# Changing a nanobody's side chains against a P-II protein

The target is a bacterial protein of the nitrogen regulatory protein P-II family.

Target sequence: MTYHKAKKVVIIAEKMLSEKICRIIDASGARGYTVVPAGGRGAHHKHYTSERASVVDDFATVRIEVVVNNKTTAEEIGNQVVEQCFDKYSGIVYLEDVEVLRPGKFGGK

Starting nanobody, numbered sequentially along its chain: EVQLVESGGGLVQAGGSLGLSCSASGLDFSLNSLGWYRQAPGKQREFVARITKKGKTYYADTVKGRFTISRDNAKNTVYLQMNSLKPEDTAVYYCSSTDKDADYYWGQGTLVTVSS

A model of the two together, with the target as the first chain:
Amino acid sequence: MTYHKAKKVVIIAEKMLSEKICRIIDASGARGYTVVPAGGRGAHHKHYTSERASVVDDFATVRIEVVVNNKTTAEEIGNQVVEQCFDKYSGIVYLEDVEVLRPGKFGGK
Amino acid sequence: EVQLVESGGGLVQAGGSLGLSCSASGLDFSLNSLGWYRQAPGKQREFVARITKKGKTYYADTVKGRFTISRDNAKNTVYLQMNSLKPEDTAVYYCSSTDKDADYYWGQGTLVTVSS
Repeated sequence: MTYHKAKKVVIIAEKMLSEKICRIIDASGARGYTVVPAGGRGAHHKHYTSERASVVDDFATVRIEVVVNNKTTAEEIGNQVVEQCFDKYSGIVYLEDVEVLRPGKFGGK
Repeated sequence: EVQLVESGGGLVQAGGSLGLSCSASGLDFSLNSLGWYRQAPGKQREFVARITKKGKTYYADTVKGRFTISRDNAKNTVYLQMNSLKPEDTAVYYCSSTDKDADYYWGQGTLVTVSS
């Protein structure tokens, strides 16, 4: 079994942005993204002294993960998410180096 | 109705140059990020270049230094100048326009064939 190098893009954002982020991922030509509900500071808890204290009220955030076979695609996804989504809304995008065993599932037909 | 139309594709020998253009109707390019993508037969669509509404540019590593994206908002047109073409650049090239809501608008594509 051969391990193949790839990039994973991780996006943590408000749930309302998930459709927009998925459209960006689809436009990149990537497939196989995962959307996971996440807990943390949310918009509906802005009245608390510390937003960390209001963890996981109704999963107001999402974690979106996508694995792509090249750095350029990963960076373009991240750049577009920051530019289109994070001007007015909070969020995080980061890249991880990963190895995959079945690369055709993430970069092929 | 929004319509994006690419032009300038064709057959060119390796080492040659082509200029692509894309014009829009029903859509104001000045409000949007504009891009070029390409798809070779049997492959996934891939990013080539993008220019933001403020003029910042991004390029795929495989085309950096050879391709130049530009925009002319007065003509509602985006351009891709392709120099030092290689057979690996053979693909259908699509222009795109992306608004602030990540709605994508696509042209029908123009074929670029680079012969060795």

All structures and outcomes here are computed predictions, and none has been tested by experiment.

## Step 1: Y104->R

For the Y104->R variant, the predicted strength of binding shrinks sharply. In the parent, meaning the best design so far, this CDR3 tyrosine rests against target I24 and A27 and hydrogen-bonds to target Q80. With arginine, the model cannot place the nanobody reliably. A flexible, charged side chain is probably a poor substitute for a ring on this nonpolar patch, especially with the target's positive R23 nearby. Y104 stays.

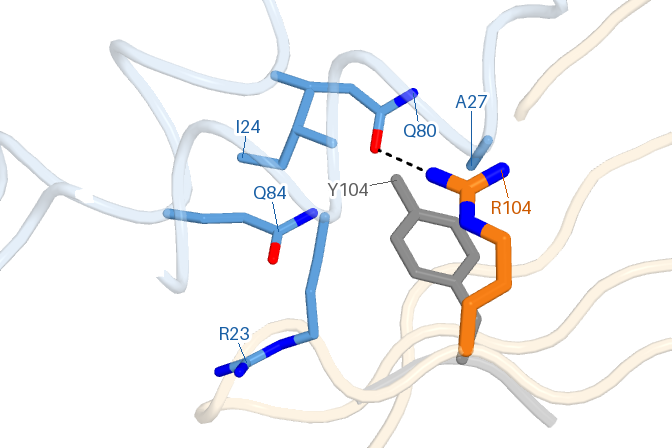
Y104->R near target R23, I24, A27, Q80 and Q84, with the old side chain in gray, the new one in orange and target residues in blue. In every panel, a dashed line is a polar contact in that particular model; the discussion ignores those that don't recur across predictions.

## Step 2: R50->L

Relative to the parent, R50->L is predicted to bind far worse. R50, in the binder's CDR2, forms salt bridges with target E76 and E83 while lying against target Q80. Leucine is shorter and uncharged, so it can pair with neither glutamate. The variant has no dependable pose to inspect, but the loss of charge pairing is a likely cause. The change is dropped.

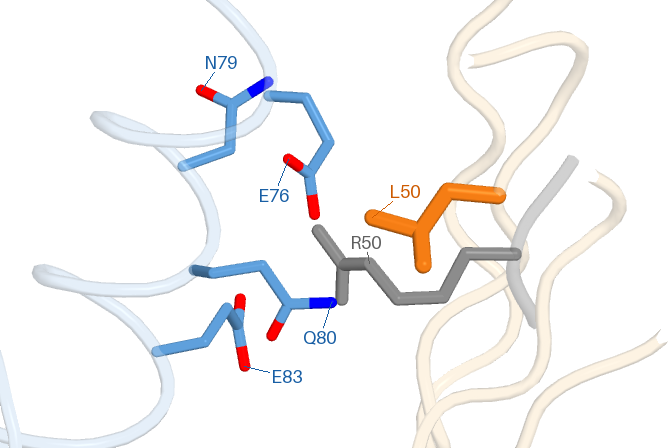
R50->L beside target E76, N79, Q80 and E83.

## Step 3: D101->G

For D101->G, the computed call is no real difference. Binder D101, in CDR3, hydrogen-bonds to target R23 through its backbone, and glycine keeps that bond. A backbone contact can outlive the side chain, which may explain the tolerance. Framework Q44 also gains a contact with target R31, without evident benefit. The parent is retained.

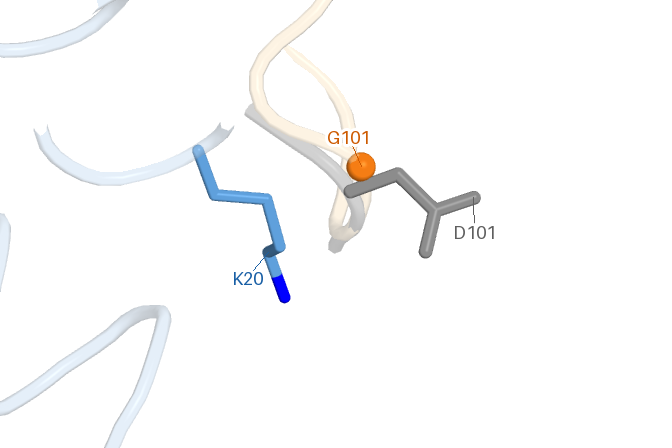
D101->G, shown with target K20.

## Step 4: Y58->E

For Y58->E, modelled binding to the target is much lower. This CDR2 tyrosine lies across target N79 and E83 and hydrogen-bonds to the latter. Glutamate removes the ring and would bring a negative charge close to target E76 and E83. No trustworthy complex emerges, plausibly because repulsion compounds the lost packing. The binder keeps Y58.

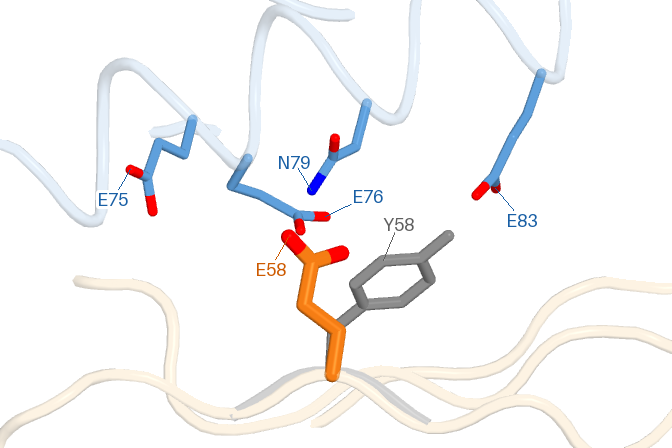
Y58->E laid onto the parent's pose, with target E75, E76, N79 and E83.

## Step 5: Y58->V + D103->G

Against the target, Y58->V + D103->G makes for a far worse predicted binder. Valine lacks the reach and the hydroxyl that tyrosine uses at target N79 and E83. In CDR3, glycine removes the salt bridge from binder D103 to target R23 and may loosen the loop. The model settles on no convincing pose, and this step cannot divide the blame between the changes. Both are discarded.

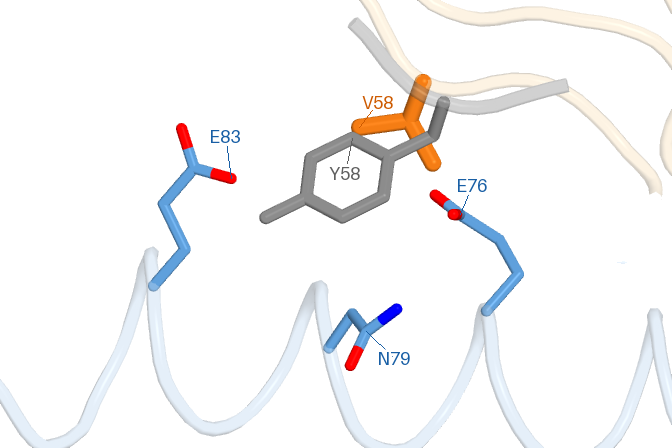
Y58->V near target E76, N79 and E83.

## Step 6: R50->N + A102->Q

For R50->N + A102->Q, the model expects binding to fall steeply. Neutral asparagine cannot reproduce arginine's salt bridges to target E76 and E83. Binder A102, in CDR3, touches target K20 and bonds through its backbone to target R23, and glutamine would put a longer, polar group there. Either change could be harmful, and the variant's placement is too uncertain to tell them apart. Neither is kept.

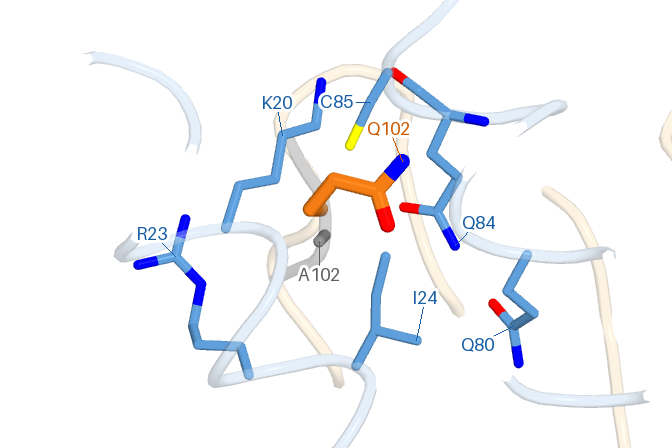
A102->Q superimposed on the parent's pose, among target K20, R23, I24, Q80, Q84 and C85.

## Step 7: D103->N

For the D103->N variant, the predicted strength of binding grows. Asparagine is about the size of aspartate but carries no charge, and the salt bridge to target R23 gives way to a glancing contact. Framework Y37 also loses its hydrogen bond to target Q80.

These contacts do not explain the gain, though they show that a modelled salt bridge is not always worth preserving. D103->N is carried forward into the new parent.

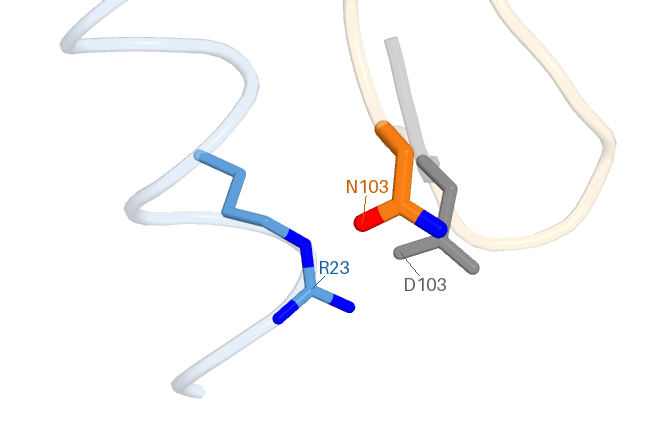
D103->N next to target R23.

## Step 8: A102->D

Relative to the new parent, A102->D is expected to bind far worse. The alanine now sits against target K20 and I24, with a backbone hydrogen bond to target Q84. Aspartate leaves the model without a credible pose. Although target K20 and R23 offer positive charge nearby, the spot itself seems to prefer a nonpolar group, since pressing a carboxylate against isoleucine strips away its water with little in return. A102 stays.

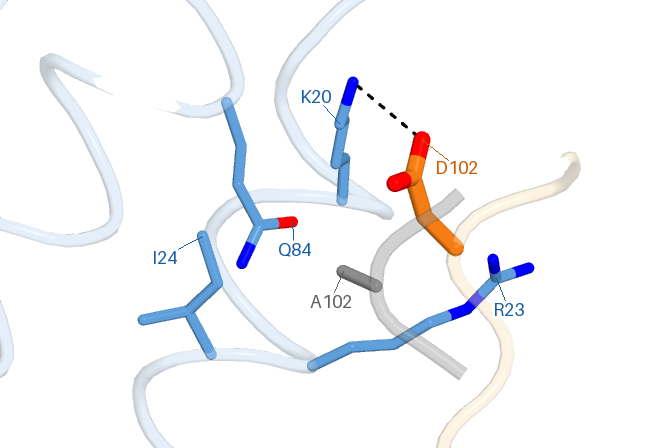
A102->D among target K20, R23, I24 and Q84.

## Step 9: D101->N

The predicted call on D101->N is essentially no difference. The backbone hydrogen bond to target R23 survives, as it does with glycine. Removing either the charge or the whole side chain thus has little effect, which suggests that this position contributes mainly through its backbone. The parent keeps D101.

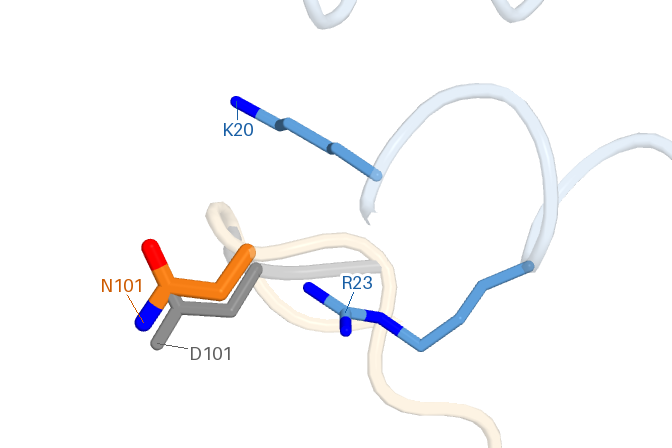
D101->N with target K20 and R23.

## Step 10: Y58->L

For Y58->L, computed binding to the target is lower. Tyrosine covers target N79 and E83 and hydrogen-bonds to that glutamate, whereas leucine only grazes it. Binder R50 picks up a hydrogen bond to target Q80, but this does not make up the difference. Hydrophobic character alone appears insufficient at position 58, and the change is set aside.

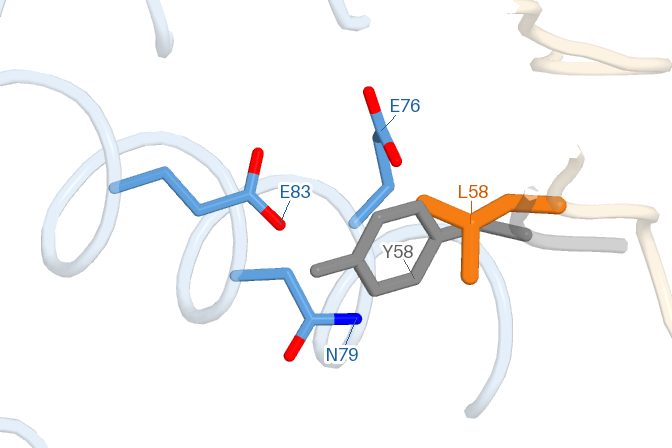
Y58->L beside target E76, N79 and E83.

## Step 11: R50->K

Against the target, R50->K makes for a much poorer binder in the prediction. Lysine preserves the positive charge, yet no reliable complex results. Arginine reaches farther and ends in a flat guanidinium group that donates hydrogen bonds in several directions. That geometry probably lets it bridge target E76 and E83 together, which would be hard for lysine's single amino group. R50 is retained.

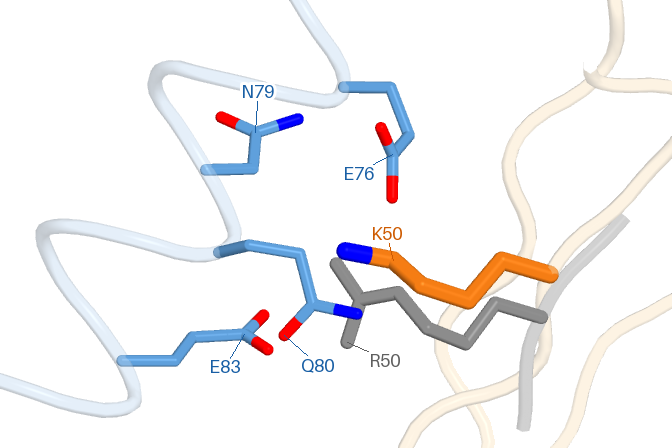
R50->K near target E76, N79, Q80 and E83.

## Step 12: D101->A + Y104->H

For D101->A + Y104->H, the model expects binding to hold. Alanine maintains the backbone bond to target R23. Histidine still leans on target A27 but lacks tyrosine's hydrogen bond to target Q80, and binder A102 loses its backbone bond to target Q84.

Set beside the arginine result, this suggests that a ring at position 104 matters more than the hydroxyl, although the paired changes could offset each other. The parent is unchanged.

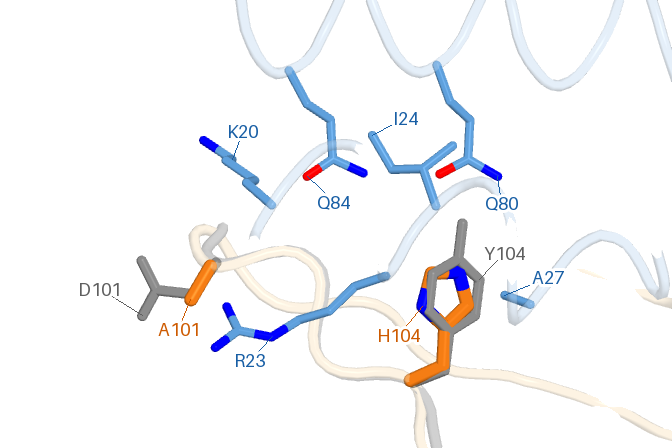
D101->A + Y104->H with target K20, R23, I24, A27, Q80 and Q84.

## Step 13: R50->P

For the R50->P variant, the modelled strength of binding shrinks drastically. Proline offers neither the charge to pair with target E76 and E83 nor arginine's long surface against target Q80. It also lacks a backbone NH and may distort the strand it sits in, though the pose is too doubtful to confirm this. The change is rejected.

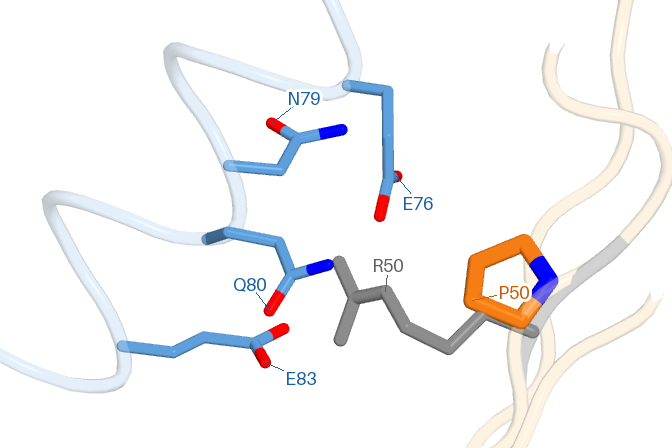
R50->P overlaid on the parent's pose, with target E76, N79, Q80 and E83.

## Step 14: N103->Y

Relative to the parent, N103->Y is predicted to bind about the same. Tyrosine lies against target R23, which asparagine hardly reaches, while binder A102 loses its backbone bond to target Q84. The two effects may cancel, or both may be minor. Position 103 appears to accept neutral side chains of quite different sizes, and N103 stays.

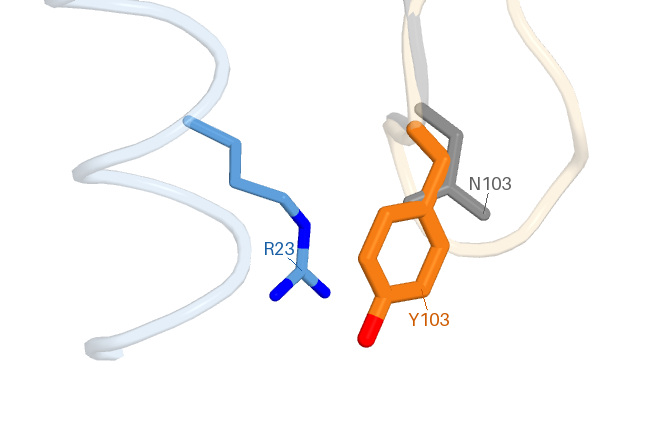
N103->Y beside target R23.

## Step 15: R50->A + T98->I

On R50->A + T98->I, the computed call is far worse. Alanine removes the group that bridges target E76 and E83. Binder T98, in CDR3, only brushes target Q80 and Q84, and isoleucine would add nonpolar bulk near those amides. The model finds no secure placement. Losing arginine could account for this, given the earlier steps, but the effect of T98->I alone is unknown. Both changes are dropped.

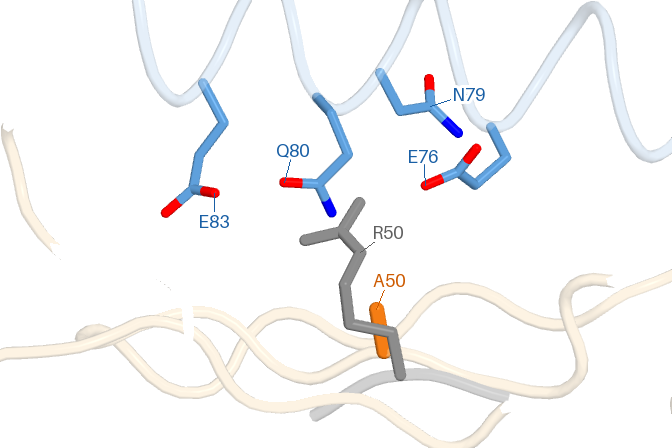
R50->A with target E76, N79, Q80 and E83.

## Step 16: T52->V + Y58->W

For T52->V + Y58->W, predicted binding to the target is lower. At CDR2 position 52, valine makes only marginal contact with target E83, just as threonine does. Tryptophan rests on that glutamate but loses tyrosine's hydrogen bond to it, along with the packing against target N79. Binder R50 also stops packing against target E76.

The larger ring may fit this surface less well, although a contribution from valine cannot be excluded. The parent stands.

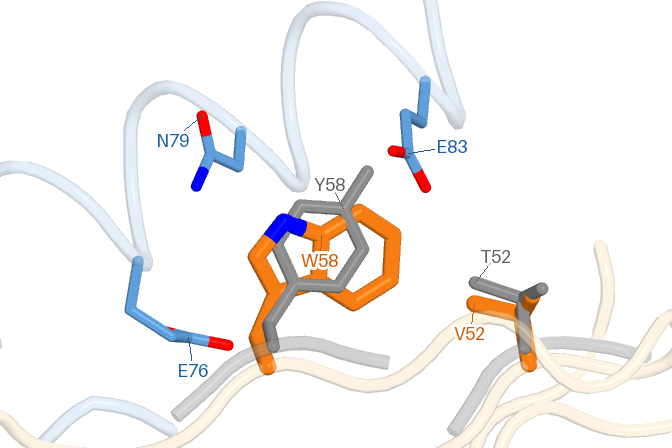
T52->V + Y58->W near target E76, N79 and E83.

## Step 17: A102->V

Against the target, A102->V makes for a better predicted binder. Valine keeps alanine's contacts with target K20 and I24, and its backbone hydrogen bond moves from target Q84 to target R23. Elsewhere, binder Y37 regains its bond to target Q80, while binder K100 loses its backbone bond to target K20.

Valine's extra methyl groups plausibly fit more snugly against the isoleucine and the hydrocarbon stem of the lysine. That reading also agrees with aspartate's poor showing here. A102->V joins D103->N in the parent.

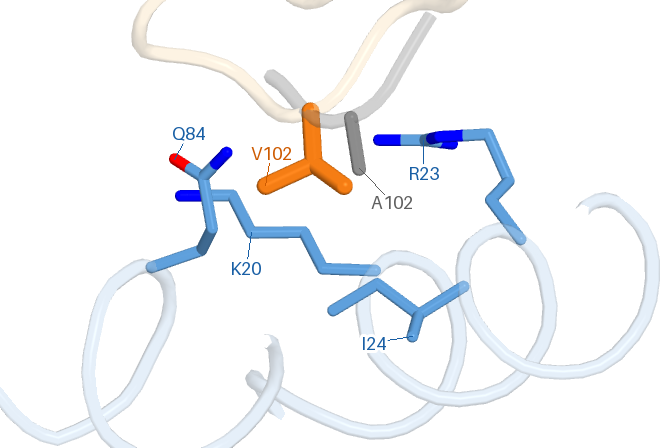
A102->V among target K20, R23, I24 and Q84.

## Step 18: T52->N + Y104->F

For T52->N + Y104->F, the model expects binding to rise. Asparagine, like threonine, scarcely meets target E83. Phenylalanine gives up the hydrogen bond to target Q80, keeps the packing against target I24 and A27, and adds contact with target R23.

The visible difference lies at position 104, where a ring without a hydroxyl may settle more comfortably on the nonpolar surface. Neither change is tested alone, however, so the gain belongs to the pair. Both enter the parent.

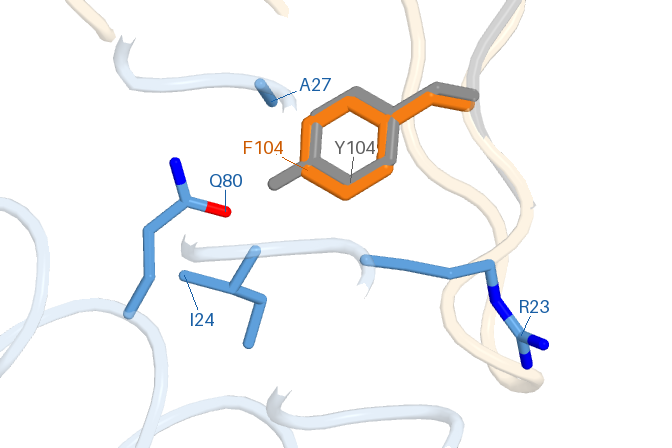
Y104->F with target R23, I24, A27 and Q80.

## Step 19: R50->N

For the R50->N variant, the computed strength of binding shrinks greatly. The new asparagine hydrogen-bonds to target Q80, and binder N52 gains a hydrogen bond to target E83, but the salt bridges to target E76 and E83 are gone. Neutral hydrogen bonds apparently cannot replace arginine's reach and charge on this acidic patch. R50 stays.

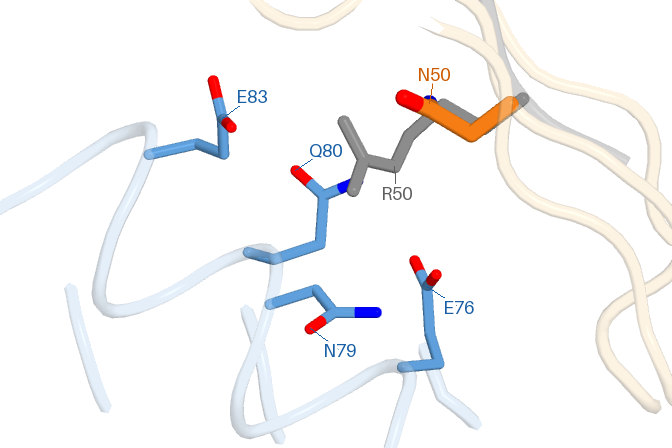
R50->N beside target E76, N79, Q80 and E83.

## The resulting design

The best design overall is the parent formed in step 18. It carries T52->N + A102->V + D103->N + Y104->F and is predicted to bind far better than the starting nanobody, with moderate confidence in its modelled interface.

Final sequence: EVQLVESGGGLVQAGGSLGLSCSASGLDFSLNSLGWYRQAPGKQREFVARINKKGKTYYADTVKGRFTISRDNAKNTVYLQMNSLKPEDTAVYYCSSTDKDVNFYWGQGTLVTVSS

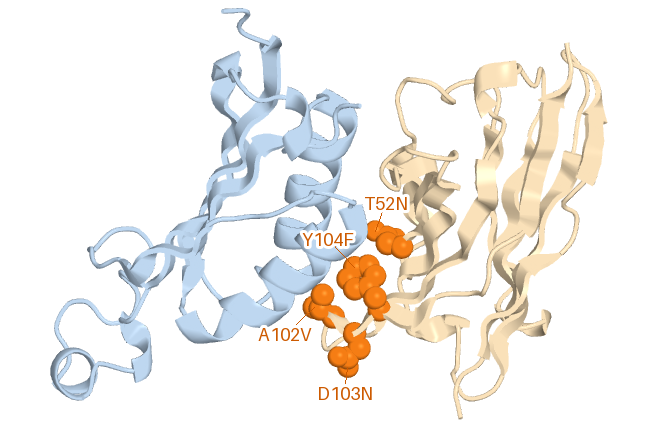
The whole final complex, with the target in pale blue, the binder in pale orange and the side chains that differ from the start as orange spheres.

## What this target wants from a binder

Along the target helix bearing E76, N79, Q80 and E83, the predictions favor arginine at binder position 50 and tyrosine at 58. Arginine spans the glutamates, and every variant without it fares far worse, even the one with lysine. Tyrosine combines packing with a hydrogen bond to target E83, and no variant that replaces it keeps up.

On the target helix bearing K20, R23, I24 and A27, they favor a compact nonpolar side chain at binder position 102 and an aromatic ring at 104. Valine and phenylalanine fill these roles in the best design, with phenylalanine tested only alongside binder N52. Binder position 103 does better with asparagine than with aspartate, and tyrosine serves about as well as asparagine. Position 101 bonds through its backbone and tolerates several side chains.

The binder's framework completes the modelled interface: Q44 meets target G29, R31 and G107, R45 bonds to the backbone of target D26 and A27, F47 lies against target T72 and E76, D61 bonds to target T72, and W106 rests on target A27. These positions are never varied, so their preferences remain open.

The predictions argue against replacing binder R50, putting an acidic side chain at 58 or 102, and exchanging the ring at 104 for arginine.